The target was a bacterial peptidyl-prolyl cis-trans isomerase.

Target sequence: MKTATIETNKGIITLELYDDKTPKTVANFEKLAGEAYYDGLKFHRVIEDFMIQGGCPKGDGTGGPGYTFEDEFHPDLKHDGPGVLSMANAGPNTNGSQFFITHVETSWLDGKHSVFGRVTEGQDVVNAIQQGDEIKKVTVSS

Starting binder sequence: SKRNKEVLREIITFLIEEDGLSKEELRERLRELAKKGYSAKYIEEVFKELREEYGLEDVEIELINQ

Computed backbone of the complex, before any changes:
Amino acid sequence: MKTATIETNKGIITLELYDDKTPKTVANFEKLAGEAYYDGLKFHRVIEDFMIQGGCPKGDGTGGPGYTFEDEFHPDLKHDGPGVLSMANAGPNTNGSQFFITHVETSWLDGKHSVFGRVTEGQDVVNAIQQGDEIKKVTVSS
Amino acid sequence: SKRNKEVLREIITFLIEEDGLSKEELRERLRELAKKGYSAKYIEEVFKELREEYGLEDVEIELINQ
Repeated sequence: MKTATIETNKGIITLELYDDKTPKTVANFEKLAGEAYYDGLKFHRVIEDFMIQGGCPKGDGTGGPGYTFEDEFHPDLKHDGPGVLSMANAGPNTNGSQFFITHVETSWLDGKHSVFGRVTEGQDVVNAIQQGDEIKKVTVSS
Repeated sequence: SKRNKEVLREIITFLIEEDGLSKEELRERLRELAKKGYSAKYIEEVFKELREEYGLEDVEIELINQ
């Protein structure tokens, strides 16, 4: 099980990543984090009582890393509460760099977005994030 | 927030722009929102306001039993 930290201007979010169940998605996130890809990017979409979304290099939801990769769905991984880490996309098999973290259960997204982790500490930070807040650094460790 | 029309607009915009749903899948997601307690009246109002912008004028939903 790998651990991620997302340092923000509002505090630190600590997550576990499901590298056993979603190895491709976790490997992509780890690679981008290790390249400082997320450093200085914003949470460009924050929707009250739904989720916070970030990881777009353009800051407007249209950007990504110049490639896409396939969805990784696992029957045990669902948007079943707060603190679910999942991939944003533009339809089937269009995962890039953008991700979101839930405020609440969003089970209507199951089977459409690849869940690849969960918040273990800092849900209060997730809940405090507003649109335009900054990702200072993302670190993945084993 | 389930009764906040502006929040609901943002959620439905997310579904249209980010989820990549077919027209029938979009209808099903809107029904699922209603089953989860989001206002059926506001879902219909918001979607009618959004559908022209997104080229979805031929997509009809009816969640309110009239």

All structures and binding outcomes here are computational predictions, and none was checked by experiment.

Let's begin with D19N/R29K, made in the starting binder, our reference. Binder loop residue D19 hydrogen-bonded to target H113, while R29, on helix 2, lay against target W108 and K112 and hydrogen-bonded to the W108 backbone. Predicted affinity was lower. The mutant could not be placed reliably on the target, and either conservative substitution could have been responsible.

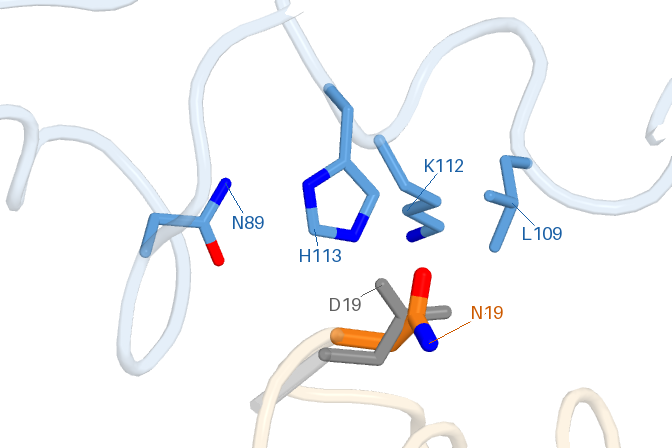
D19N near target N89, L109, K112 and H113, with the old side chain in gray, the new one in orange and target residues in blue. Dashes in these pictures mark polar contacts in a single prediction; the text counts only contacts that most of the models share.

Next came R29Y alone, which removed a positive charge from beside target K112 at the position that also held W108. This was predicted to diminish binding. Tyrosine kept both contacts and the backbone hydrogen bond, and binder K36 gained a contact with W108, so the contacts offered no clear explanation.

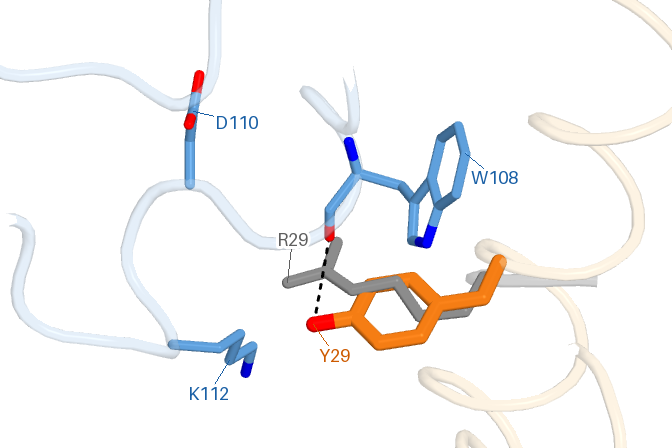
R29Y with target W108, D110 and K112.

E10M/E18T replaced two binder glutamates: E10, on helix 1 against target I47, and E18, in the loop, salt-bridged to target R45. Predicted binding was sharply reduced. No dependable binding mode emerged. Losing the salt bridge may have contributed, but the substitutions were not separated.

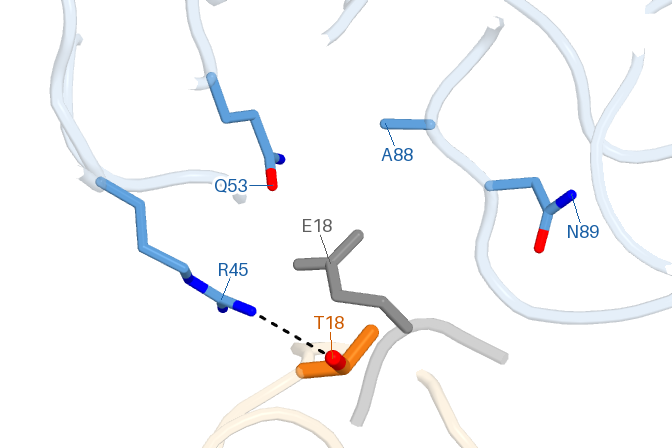
E18T with target R45, Q53, A88 and N89.

Now consider F14W/D19S. On binder helix 1, F14 sat among target R45, F50, M51, L109 and H113, and D19 made its hydrogen bond to H113. The pair was predicted to boost binding, and it became the reference.

W14 kept all five neighbors, reached target I47 and hydrogen-bonded to target Q53, while S19 only grazed the target's N89–G91 loop. Binder helix 2 changed partners too: E28 took over the K112 salt bridge from E25, and R29 lost its bond to the W108 backbone. The larger indole, with its NH donor, plausibly suited the pocket better, although S19 may share the credit.

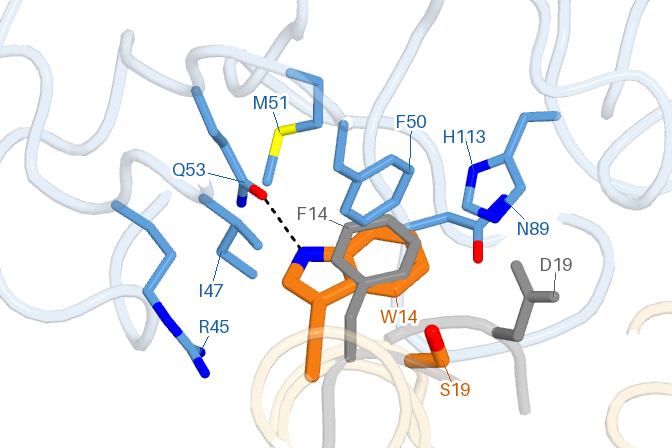
F14W/D19S with target R45, I47, F50, M51, Q53, N89 and H113.

R29Y was then tried on this background, where the binder's arginine rested only against target K112. Predicted affinity decreased. Y29 touched K112 and L109, but binder W14 lost its own contact with L109, so the ring may have gained one contact at the cost of another.

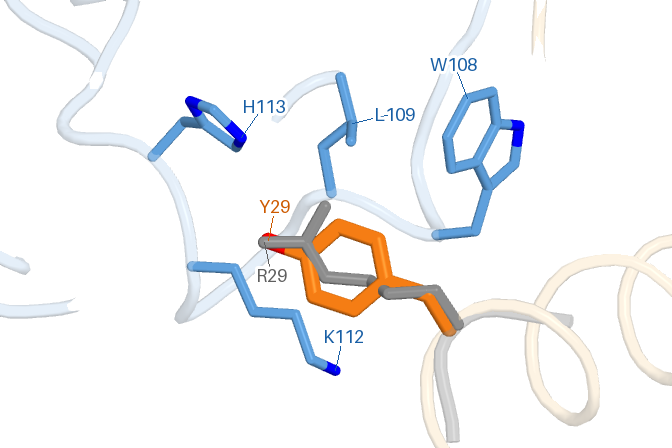
R29Y with target W108, L109, K112 and H113.

E10I/W14Y changed two residues on binder helix 1, the glutamate against target I47 and the tryptophan bonded to target Q53. It was predicted to be strongly deleterious. The binder's position became uncertain, and this mutant alone could not show which substitution mattered.

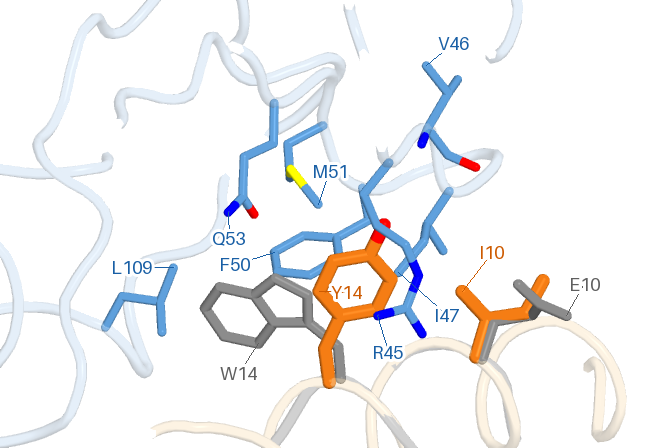
E10I/W14Y laid onto the reference pose, with target R45, I47, F50, M51, Q53 and L109.

With R29W, a bulky indole took the place of the binder arginine beside target K112. Predicted affinity fell steeply. W29 reached K112 and H113, and binder K36 bonded to target S107, but three interactions went: binder I11 with W108, E25 with P92, and the E28 salt bridge to K112. The indole was probably too large to fit without disturbing its neighbors.

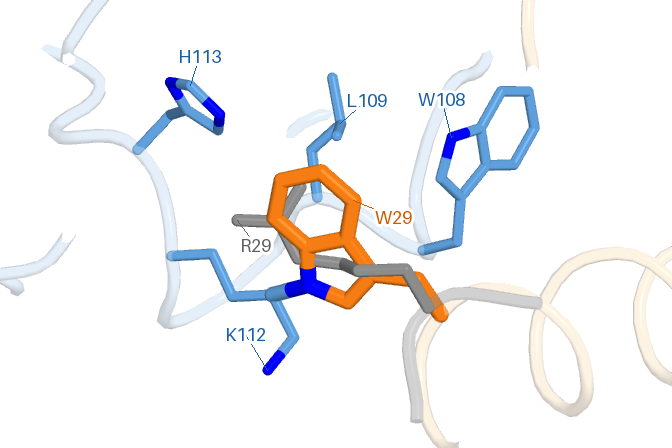
R29W with target W108, L109, K112 and H113.

What about W14Y by itself? The binder's tryptophan had touched target R45, I47, F50, M51, L109 and H113, besides bonding to Q53. Predicted affinity was far lower, again with no reliable placement, so this substitution could account for the earlier double mutant. Since phenylalanine had been tolerated in the starting design, smaller size was an unlikely full explanation. Tyrosine's hydroxyl may have pointed where the pocket could not accommodate it.

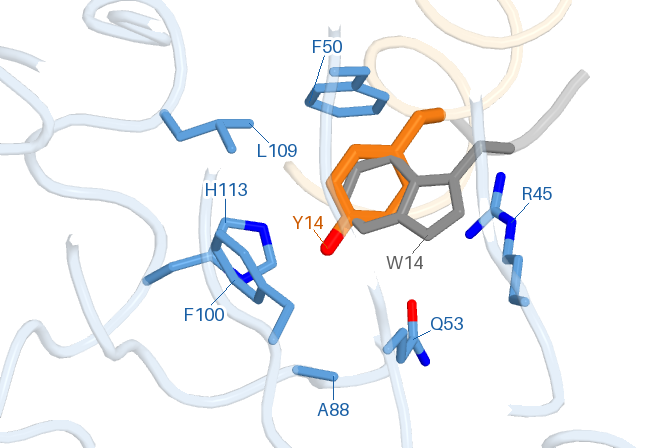
W14Y with target R45, F50, Q53, A88, F100, L109 and H113.

Further along binder helix 2, K36S shortened a lysine that lay against target S107 and W108. This was predicted to be beneficial, and it was carried forward. Serine kept the W108 contact, and binder E18 gained one with target A90. Removing a long, flexible side chain may have let the binder settle more comfortably, though the contacts changed little.

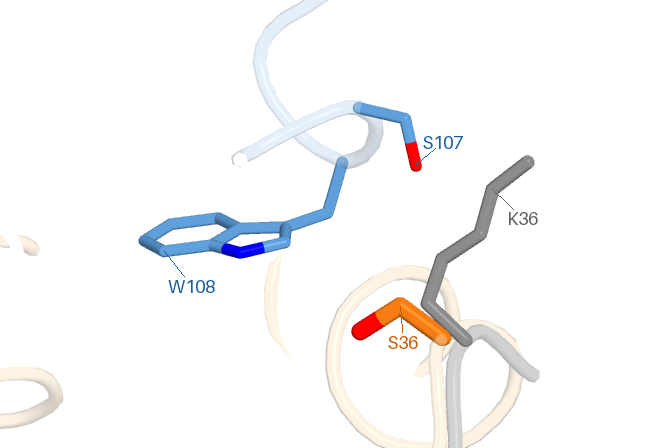
K36S with target S107 and W108.

R29F offered a plain phenyl ring in place of the binder arginine, whose charge still sat close to target K112. Predicted binding was reduced. F29 touched W108, L109 and K112, but binder E18 left A90 and binder E28 stopped packing against K112. Those losses may have outweighed the new hydrophobic contacts.

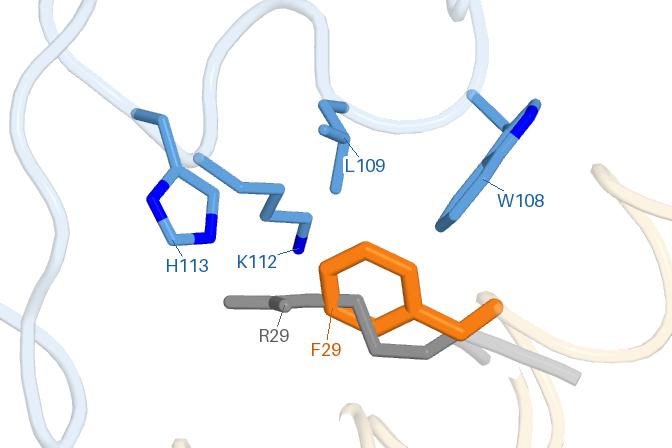
R29F with target W108, L109, K112 and H113.

In E18W/S36V, both positions became more hydrophobic. Binder E18 had touched target A90 and hydrogen-bonded to H113, and S36 had touched W108. The combination was predicted to diminish binding. V36 stayed on W108, while W18 lay against H113 without the hydrogen bond or the A90 contact. That suggests a poor fit in the loop, although valine was not tested separately.

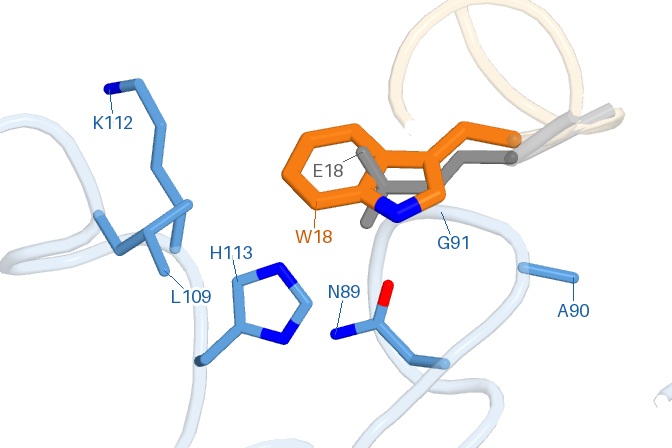
E18W with target N89, A90, G91, L109, K112 and H113.

E28L/L33A altered binder helix 2, where E28 formed the salt bridge to target K112 and L33 leaned on target W108. Predicted affinity decreased greatly. L28 found no lasting partner, and A33 still touched W108 with much less side chain. In the binder loop, E18 lost A90 and H113, and a backbone hydrogen bond from G20 to A90 gave way to one from S19 to target G91. Lost charge pairing and thinner packing could both have contributed.

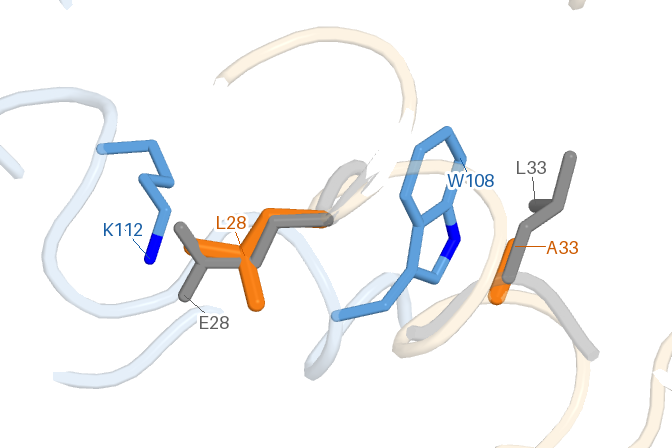
E28L/L33A with target W108 and K112.

W14Q/L33I exchanged the binder's pocket tryptophan, bonded to target Q53, for glutamine, and the leucine on target W108 for its isomer. Predicted binding was severely reduced. No trustworthy complex was obtained. Glutamine can donate a hydrogen bond but lacks a broad aromatic face, making it the likelier cause, though I33 could have played a part.

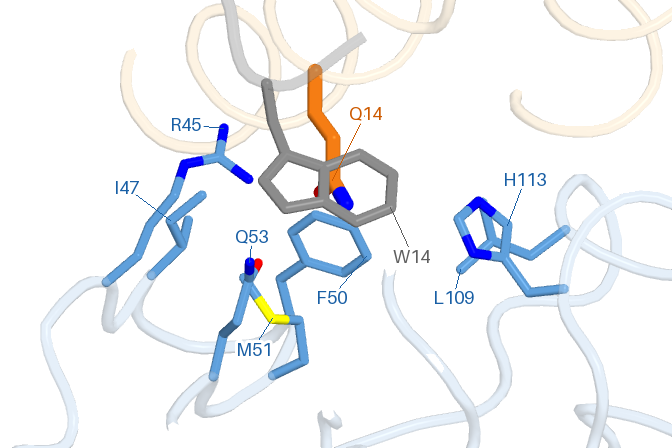
W14Q with target R45, I47, F50, M51, Q53, L109 and H113.

E18Q/R29Y removed two binder charges, the glutamate touching target A90 and bonded to H113, and the arginine next to target K112. Predicted affinity increased, and this mutant became the reference.

Q18 kept A90 but gave up the bond to H113. Y29 now made a hydrogen bond to that histidine and nestled against L109, K112 and H113. Recall that R29Y alone had twice lowered predicted affinity. Perhaps glutamine freed H113 for the tyrosine hydroxyl. However, E18Q was never tried alone, and S36 was also absent from those earlier mutants, so that cooperation remains an inference.

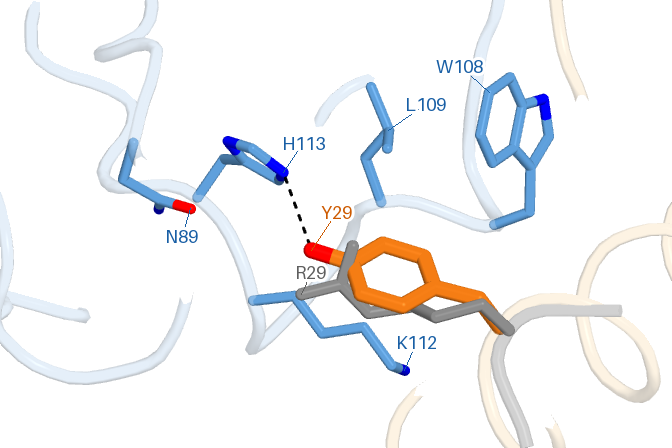
R29Y with target N89, W108, L109, K112 and H113.

S1G/L33H changed the binder's first residue, whose backbone hydrogen-bonded to target D49, and the leucine against target W108. It was predicted to be highly deleterious. G1 had no steady partner, and although H33 still touched W108, the binder shifted. Its loop traded contacts with target A90 and G91 for ones with H113 and K112. A more flexible terminus or a more polar neighbor for W108 might have prompted the move.

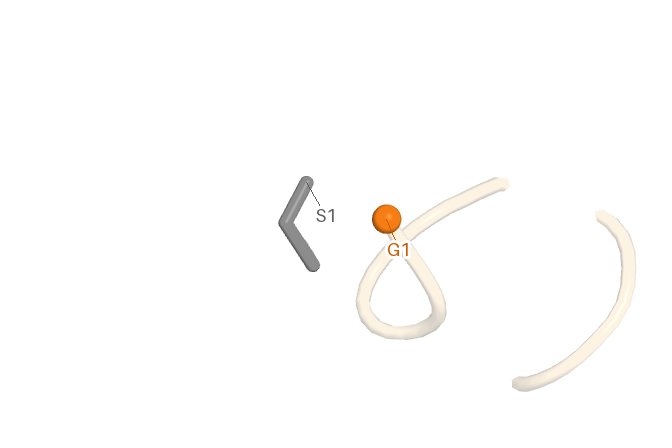
S1G with the two binders superimposed and no target residue near enough to be drawn.

E17T replaced a glutamate on binder helix 1 that had no persistent target contact in the reference. Predicted affinity was lower. T17 gained a hydrogen bond to target R45, yet binder Q18, G20 and L21 all lost their hold on target A90 and G91. A beta-branched residue at the helix end may have reshaped the loop that followed.

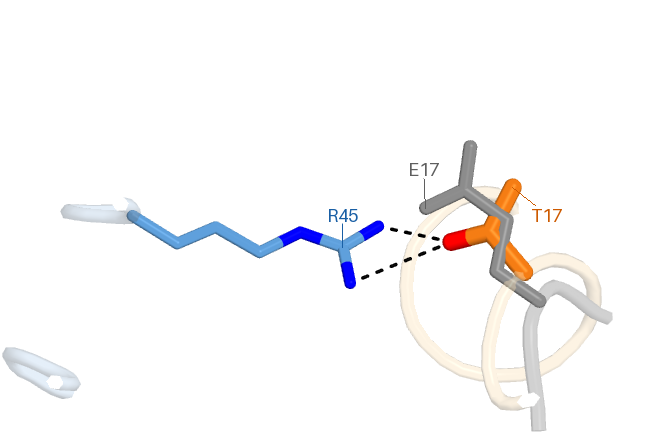
E17T with target R45.

E28G/E32P replaced two glutamates on binder helix 2, which lay against target K112 and W108, respectively. Predicted binding was reduced. G28 bonded to K112 through its backbone, and P32 still touched W108. Glycine and proline both tend to destabilize helices, which may have mattered more than the contacts did.

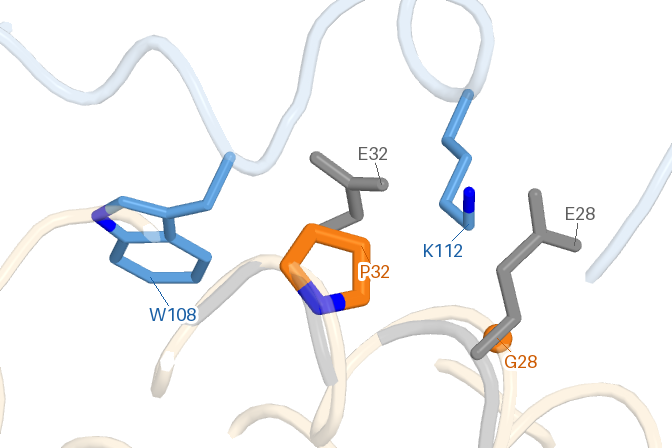
E28G/E32P with target W108 and K112.

E10A trimmed the binder helix 1 glutamate that rested on target I47. It was predicted to be neutral, and the reference stayed as it was. Alanine still touched I47, while binder E28 lost its packing against target K112. The carboxylate at position 10 apparently added little.

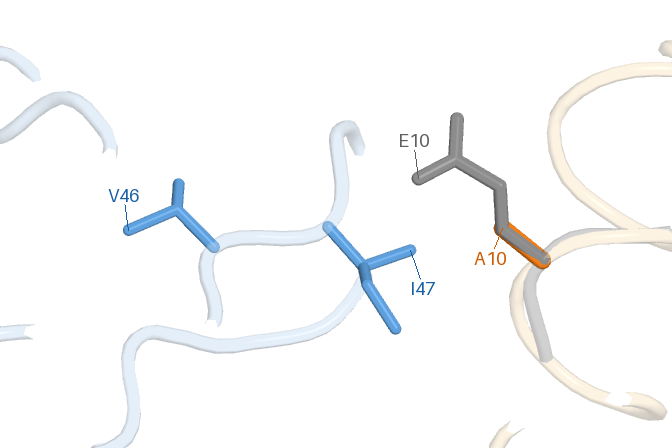
E10A with target V46 and I47.

That left the E18Q/R29Y mutant as the best design. It carried F14W/E18Q/D19S/R29Y/K36S in all, and it had a confidently modelled interface and a predicted affinity far higher than that of the starting binder.

Final binder sequence: SKRNKEVLREIITWLIEQSGLSKEELREYLRELAKSGYSAKYIEEVFKELREEYGLEDVEIELINQ

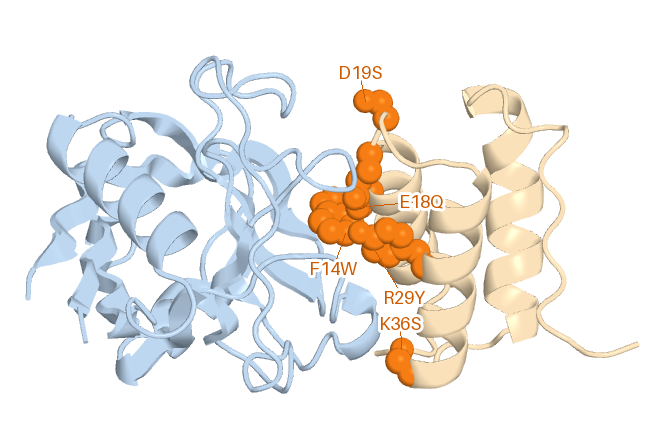
The final complex, with the target in pale blue, the binder in pale orange and the side chains that differ from the start as orange spheres.

So what does this target want from a binder? Above all, the predictions favor tryptophan at binder position 14, filling the pocket lined by target I47, F50, M51, W108, L109 and H113 and bonding to Q53. They favor covering target W108 with the binder's aliphatic I11, L15 and L33, flanked by E32 and a small serine at 36. Binder position 10 can be as small as alanine against target I47.

They also favor a binder loop that holds target A90 and G91 through Q18, the G20 backbone and L21, since several mutants with lower predicted affinity loosened that grip. Tyrosine at binder position 29 suits target H113, but it was favored only in the company of Q18 and S36, so these are best kept together.

The predictions argue against tyrosine at binder position 14, tryptophan or phenylalanine at 29, and threonine at 17. On the weaker evidence of double mutants, they also discourage glutamine at 14, tryptophan at 18, replacing L33, and putting glycine or proline into helix 2.